Minibinder variants against an HI0074 family nucleotidyltransferase substrate binding protein

The starting design was a helical minibinder of 90 residues, modelled against a nucleotidyltransferase substrate binding protein of the HI0074 family.

Starting design: QPPAGARALLKEIREFFKRTGGLTPEEFDEDVENGQYLDLAAYALRYYEDLLEDLGDPNDPNVQEAERQYREFLAEFGMTDADVEAHRNR

Target: MESKDVRWEQRFSNFNKALLKLSEAVDRIRKDFPIDEDGKIDTDQFLDDILKEGLIQRFEYTHELAWNVMKDFLSNAGNTGIYGSKDATREAFASGLIGSGELWMDMIKSRNKTSHTYNEETADEIFLKIMNQYISEFILFQEKMEKLKSQN

Modelled complex:
């Protein structure tokens, strides 16, 4: 009986790699680039834009993997009603995979804003949310899924 | 089985899902192989609904593209909104 579906564990491995890269960027920014209360980095505008855009791209990729881990895990447990990231988020919250449905829904909204109405003000807002709120939620999710993987 | 002439549309929709994150290419290919076109339509509908909710503007070009992708898929495969809704609620 070795044909068990491990799709979510394989996706989770990729999520861990993405989260590591995102976390390293967050840590480096905190250490090397003071951020004012408006989300501006104390450097020239060109470097500011590059740093924020890079962090946002890592966030987007990390979130994409996270909600697909939720989908794969829940589908393996018999939940067939997941057709998008909001579905995955609702079911993950209901199942206890995440502690804040509100923050994870906000991540989805942030991704939609960056894809469709991107401007400097939106980028600054989302950058601050990544640095101050979203990174912690990804780490909590990682800890939850590591525990579930080890309980296998 | 896909209708005659549907292969080009399936290819375009595959790239749409890859870009928008609704289905992985592997999941899309699995649905096509198994003839699960209502499943694909349900993903397209959900993306459109979620995008409209988050952006709030049905005239946004991206919302219109998402709606067009869903509607073209329904038309090509001879499905209705009711078919997709029944599938989502099974």
């Amino acid at each position: 009986m070795e044909s068990k579906d491990v799709r979510w564990e394989q996706r989770f491995s990729n999520f861990n790699k993405a989260l590591l890269k995102l976390s390293e960027a967050v840590d480096r920014i905190r250490k090397d680039f003071p951020i004012d209360e408006d989300g501006k980095i104390d450097t020239d505008q060109f470097l500011d834009d590059i740093l924020k855009e890079g962090l946002i791209q890592r966030f987007e990729y990390t979130h994409e993997l996270a909600w697909n881990v939720m989908k794969d895990f829940l589908s393996n447990a018999g939940n067939t009603g997941i057709y998008g990231s909001k579905d995955a988020t609702r079911e993950a919250f209901a199942s206890g995979l995440i502690g804040s449905g509100e923050l994870w829904m906000d991540m989805i909204k942030s991704r939609n804003k960056t894809s469709h109405t991107y401007n400097e003000e939106t980028a600054d807002e989302i950058f601050l949310k990544i640095m101050n709120q979203y990174i912690s939620e990804f780490i909590l999710f990682q800890e939850k899924m590591e525990k579930l993987k080890s309980q296998n | 089985q896909p209708p005659a002439g549907a292969r080009a549309l399936l290819k375009e929709i595959r790239e749409f899902f890859k870009r928008t994150g609704g289905l992985t290419p592997e999941e899309f290919d699995e649905d096509v192989e198994n003839g699960q076109y209502l499943d694909l339509a349900a993903y397209a509908l959900r993306y459109y609904e979620d995008l409209l909710e988050d952006l709030g503007d049905p005239n946004d070009p991206n919302v219109q593209e998402a709606e067009r992708q869903y509607r073209e898929f329904l038309a090509e495969f001879g499905m209705t909104d009711a078919d997709v809704e029944a599938h989502r609620n099974r």

The binder sat mainly on its third helix. At one end, its Ala42, Tyr43 and Arg46 gathered around Tyr83 in a target loop, joined by His87 and Arg88 from binder helix 5. Farther along, binder Asp50, Glu53 and Asp54 met target Lys86, while binder Leu51, Leu55 and Asn62 lay against target His116. From binder helix 2, Glu27 formed salt bridges with target Arg11 and Lys71, and Glu30 with target Arg7.

All structures and outcomes here were computed, by predicting each complex and scoring its interface, and none was measured. Each design was made from and compared with the current lead, initially the starting design. Changes always refer to binder residues.

1. Asp54Met decreased predicted affinity sharply. The helix 3 aspartate had formed a salt bridge with target Lys86 and a hydrogen bond with target Asn112. Methionine offers neither the charge nor a comparable acceptor, a likely cause, though the variant could not be placed reliably enough to read its contacts.

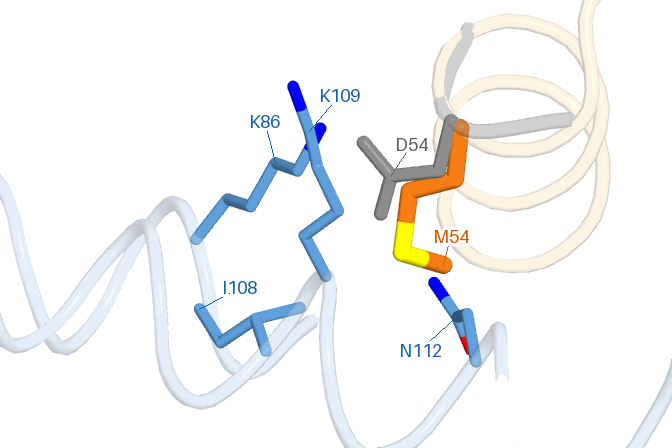
Asp54Met laid onto the earlier design's pose near target Lys86 and Asn112, with the old side chain gray, the new one orange and target residues blue. Throughout, dashed lines are the polar contacts of just the one model drawn; the description keeps to bonds found in a majority of the models.

2. Arg88Ile ranked far higher and became the current lead. Both side chains rested on target Tyr83 from helix 5, but compact, nonpolar isoleucine may have suited the ring better than flexible, charged arginine. Binder Asp39 also came against that ring, while binder Tyr43 lost its hydrogen bond to the backbone of target Ile82.

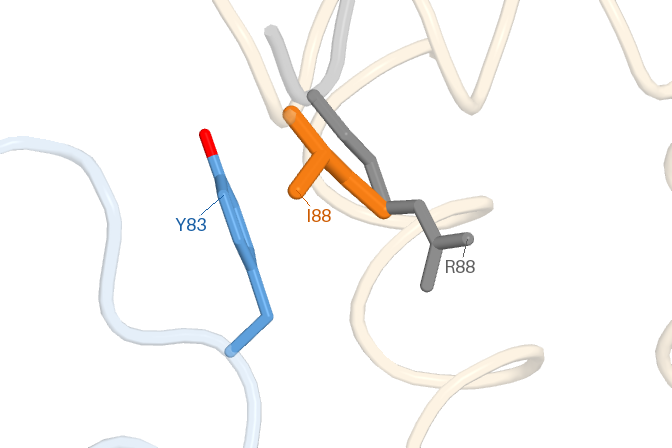
Arg88Ile beside target Tyr83.

3. Asp50Glu left predicted affinity about level and was not kept. The longer helix 3 side chain still touched target Lys86, reached target Ile108, and hydrogen-bonded to target Ser85 and Asn112. These added contacts brought no evident benefit.

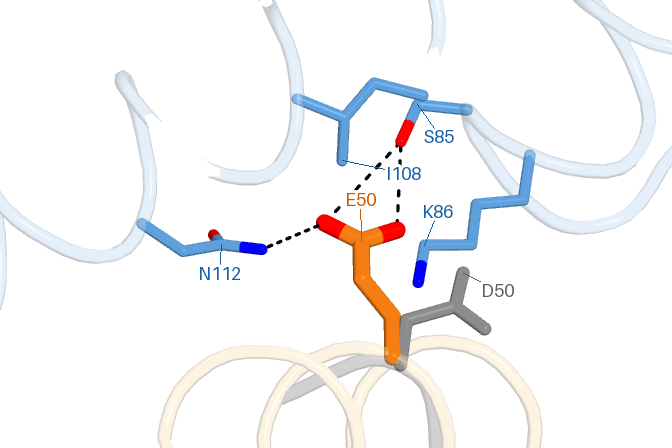
Asp50Glu among target Ser85, Lys86, Ile108 and Asn112.

4. Gly21Asn with Asn62Tyr was inferior by the score. Where the loop glycine had only grazed the target, asparagine lay against target Trp67 and made a backbone hydrogen bond to target Asn68. In helix 4, tyrosine kept contact with target His116 but lost the hydrogen bond to it. This design alone could not separate the two effects.

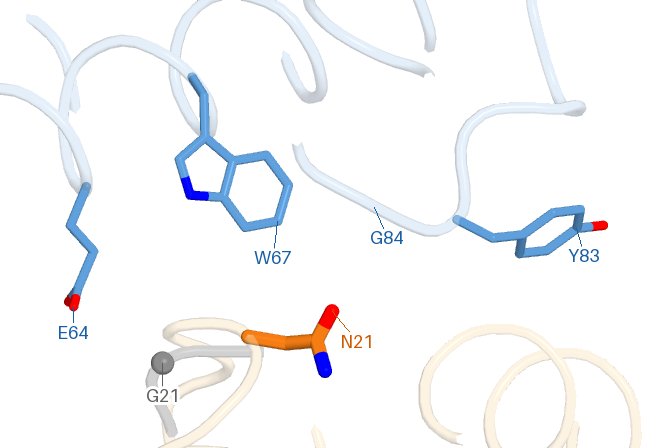
Gly21Asn near target Glu64, Trp67, Tyr83 and Gly84.

5. Leu55Gln ranked lower. Leucine had nestled against target Asn112 and His116 from helix 3, whereas glutamine scarcely reached the histidine, and binder Asp54 lost contact with target Lys109. The site appeared to prefer a nonpolar side chain.

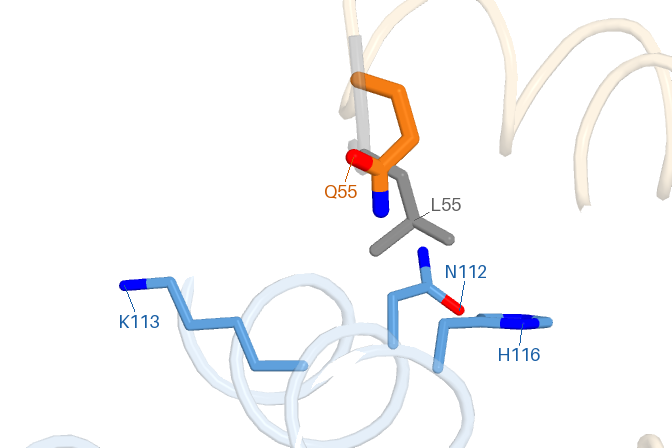
Leu55Gln with target Asn112, Lys113 and His116.

6. Asp54Gln ranked far below the current lead, and no dependable bound arrangement emerged. Glutamine can form hydrogen bonds but cannot replace the salt bridge to target Lys86. Taken with the methionine result, this suggested a need for aspartate's charge, its short reach, or both.

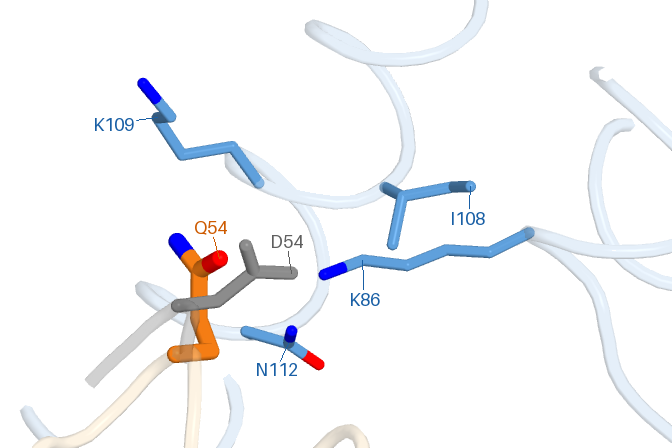
Asp54Gln near target Lys86, Ile108, Lys109 and Asn112.

7. With Leu51Tyr, predicted affinity decreased. Tyrosine touched target Asn112 and His116 as leucine had, but its helix 3 neighbor Leu55 lost contact with the histidine, perhaps crowded out by the ring. A new backbone hydrogen bond from binder Thr20 to target Arg111 did not compensate.

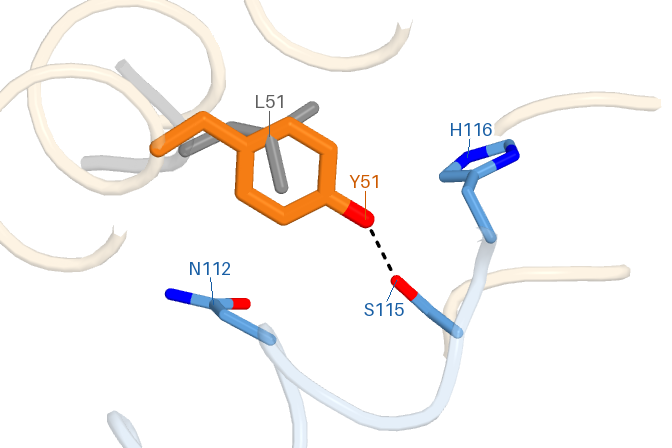
Leu51Tyr beside target Asn112, Ser115 and His116.

8. Asp50Asn combined with Leu55Gly was far inferior by the score. One change removed a negative charge beside target Lys86. The other removed the side chain lying on target Asn112 and His116, and glycine may also have loosened helix 3. The modelled placement was uncertain, and neither change could be singled out.

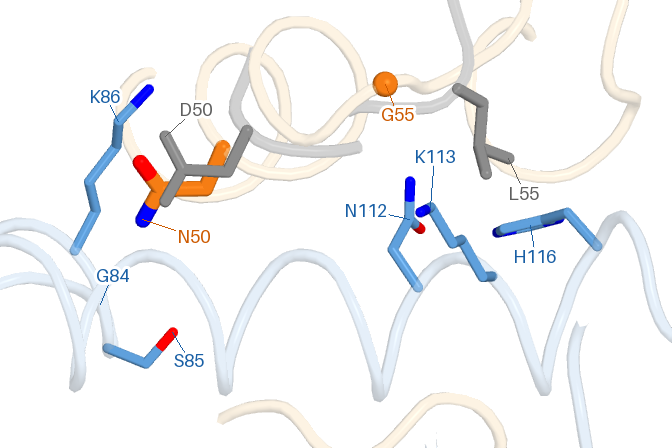
Asp50Asn and Leu55Gly with target residues including Lys86, Asn112 and His116.

9. Ala42Val lowered the ranking. Valine still met target Tyr83 from helix 3, but binder His87 lost its hydrogen bond to that tyrosine and binder Ile88 no longer touched it. Alanine's small size probably left room for helix 5 to approach.

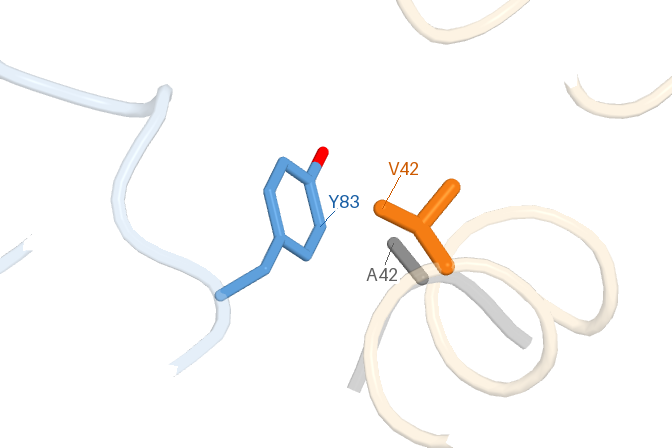
Ala42Val beside target Tyr83.

10. Asp39Glu and Arg46Tyr, both in helix 3, together caused a large decrease in predicted affinity. Glutamate preserved the aspartate's hydrogen bond and packing with target Tyr83. The new tyrosine stayed against target Tyr83 and Asp87 but could not keep arginine's salt bridge to the latter. Binder Leu55 also left target Asn112, and binder His87 lost its hydrogen bond to target Tyr83.

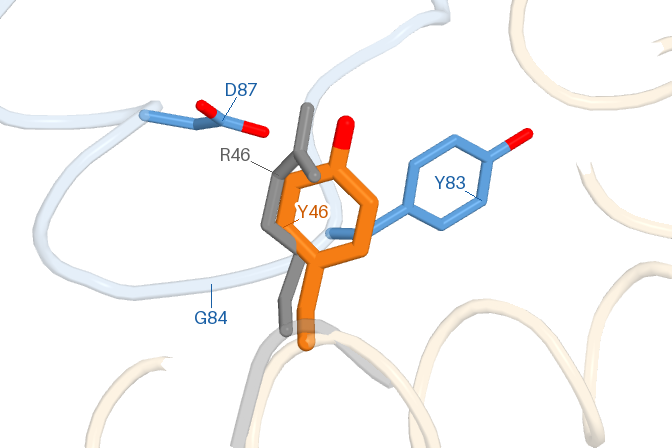
Arg46Tyr with target Tyr83, Gly84 and Asp87.

11. Gly21Asn alone ranked lower. It again added contact with target Trp67 and a backbone hydrogen bond to target Asn68, so the contacts did not explain the decline. Glycine may have allowed a loop shape that other residues adopt less easily.

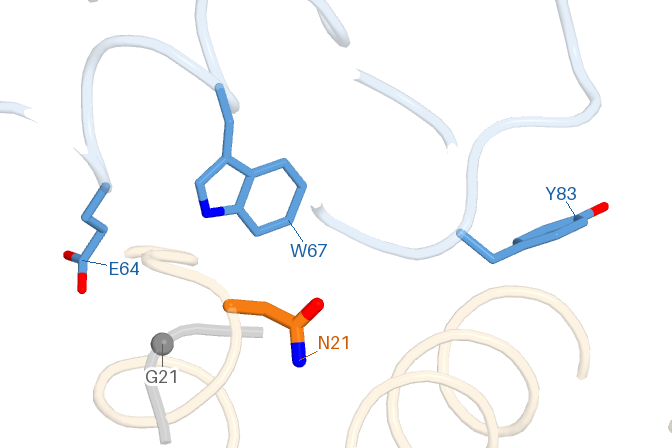
Gly21Asn near target Glu64, Trp67 and Tyr83.

12. Predicted affinity decreased steeply with Gly21Arg. Arginine reached target Trp67 and Lys71, bringing two positive charges together, and binder Asp39 lost its hold on target Tyr83. Repulsion from the lysine plausibly added to the cost of replacing the loop glycine.

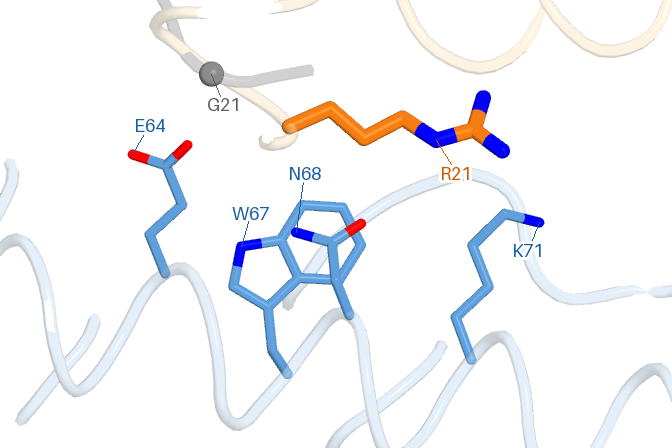
Gly21Arg among target Glu64, Trp67, Asn68 and Lys71.

13. The pair Leu23Met and Asn62Asp was inferior by the score. The loop leucine had brushed target Lys71, while methionine found no consistent partner. Aspartate retained asparagine's hydrogen bond and packing with target His116, and binder Tyr43 gained a hydrogen bond to target Lys71. These contacts gave no clear reason for the result.

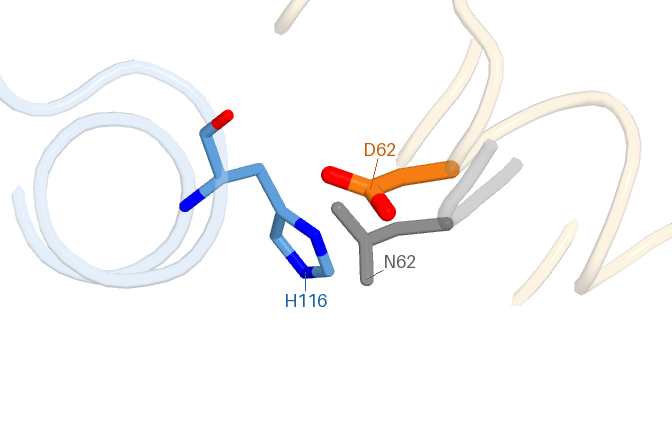
Asn62Asp beside target His116.

14. Arg46Tyr by itself ranked far lower. The ring lay against target Tyr83, Gly84 and Asp87, but the salt bridge was gone, and binder Leu55 slipped from target His116. This change was thus enough for a large loss without Asp39Glu, probably because packing could not replace the charge pair.

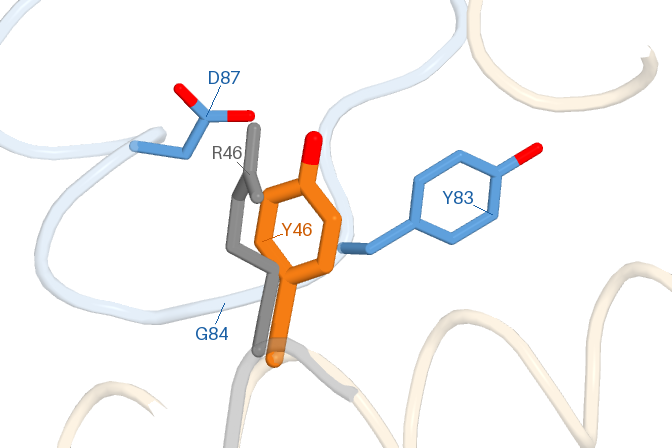
Arg46Tyr near target Tyr83, Gly84 and Asp87.

15. Phe16Glu increased predicted affinity and joined Arg88Ile in the current lead. The helix 1 phenylalanine had made no lasting target contact, and glutamate only skimmed target His116. Nearby, however, binder Arg19 gained hydrogen bonds to that histidine and the backbone of target Ser115, and the backbone of binder Thr20 bonded to target Arg111. Although binder Leu55 lost contact with target Asn112, helix 1 may have settled into a better position.

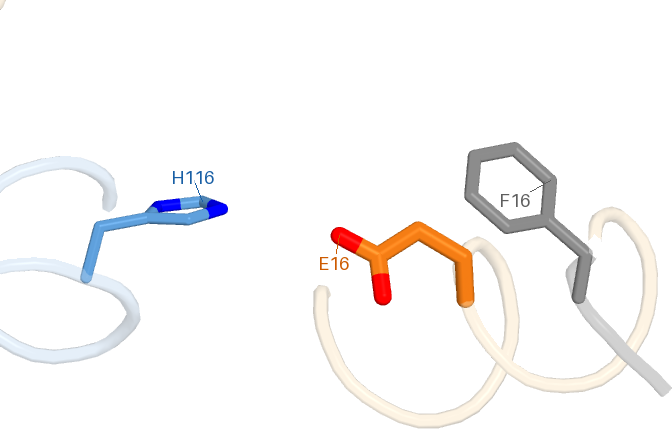
Phe16Glu near target His116.

16. Tyr43Arg ranked below the current lead. The helix 3 tyrosine had hydrogen-bonded to target Lys71 and the backbone of target Ile82. Arginine kept contact with target Tyr83 but lost those bonds and put a positive charge near the lysine, a likely penalty. The hydrogen bonds from binder Arg19 and Thr20 also disappeared, though the backbone of binder Gly22 gained one to the lysine.

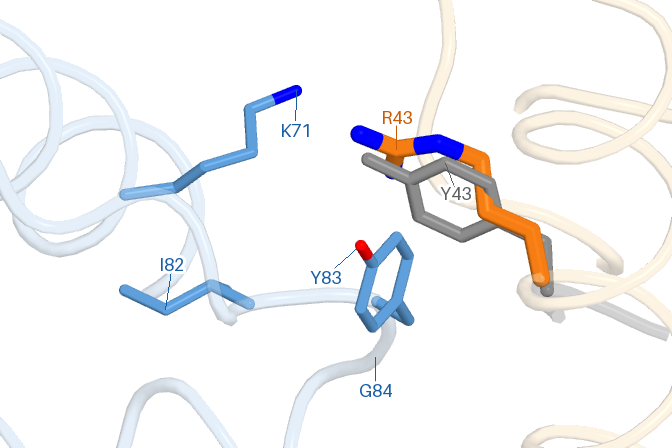
Tyr43Arg with target Lys71, Ile82, Tyr83 and Gly84.

17. Lys18Arg with Thr24Pro was superior by the score, and both were carried into the current lead. Neither residue at position 18 in helix 1 engaged the target steadily. In the following loop, threonine had hardly reached target Arg11, whereas proline rested on target Asn68. Binder Arg19 gained a backbone hydrogen bond to target Arg111 and lost its bond to target His116. Proline may have steadied the loop, but neither change was tried alone.

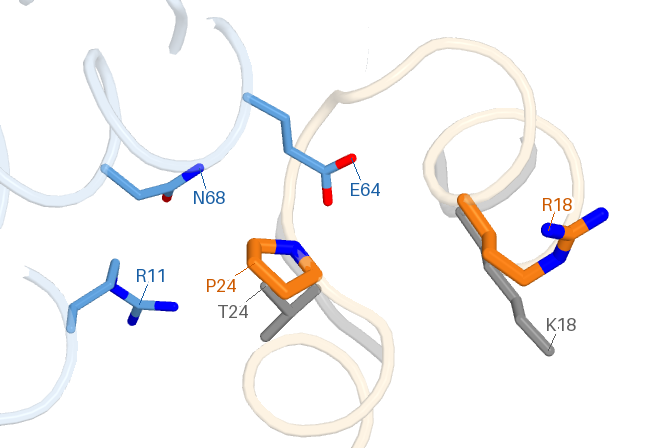
Thr24Pro and Lys18Arg with target Arg11, Glu64 and Asn68.

18. Arg46Tyr, made on this updated lead, greatly decreased predicted affinity. Tyrosine again touched target Tyr83 and Asp87 without the salt bridge. The binder also shifted on the target, and its Arg19 lost the backbone hydrogen bond to target Arg111. The arginine at position 46 was retained.

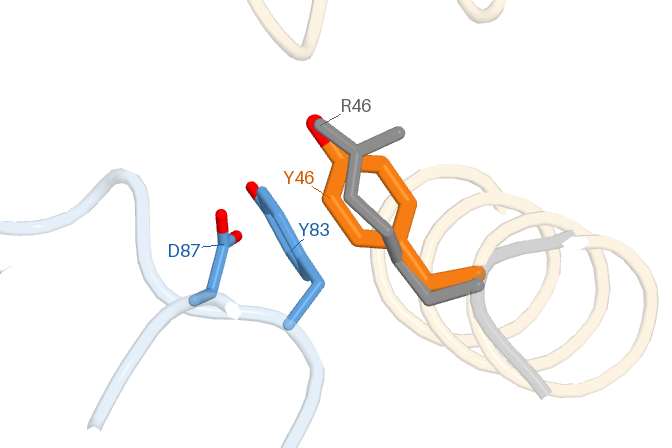
Arg46Tyr beside target Tyr83 and Asp87.

The best design overall was design 17, carrying Phe16Glu, Lys18Arg, Thr24Pro and Arg88Ile. It ranked far above the start, and its interface was predicted with confidence.

Final design: QPPAGARALLKEIREEFRRTGGLPPEEFDEDVENGQYLDLAAYALRYYEDLLEDLGDPNDPNVQEAERQYREFLAEFGMTDADVEAHINR

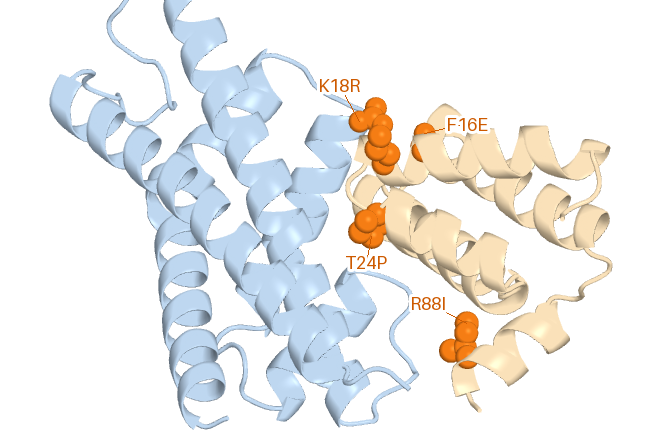
The whole final complex, with the target pale blue, the binder pale orange and side chains that differ from the start as orange spheres.

Against this target, the predictions favored a binder whose third helix matched the charges opposite it, with Arg46 facing target Asp87 and Asp54 facing target Lys86. Every replacement tried at either position ranked far lower. Around target Tyr83, they favored a small residue at binder position 42, tyrosine at 43 and nonpolar isoleucine at 88, the source of the largest gain. Near target Asn112 and His116, they favored leucines at binder positions 51 and 55. Toward the edge of the interface, the preferred binder had glutamate at 16, glycine at 21, and Arg18 and Pro24 as a pair.

The predictions argued against neutralizing the two central salt bridges, placing positive charge near target Lys71, adding bulk at binder positions 21, 42 or 51, and giving up the nonpolar side chain at 55. Extra contacts alone were a poor guide, since several designs gained them and ranked no higher.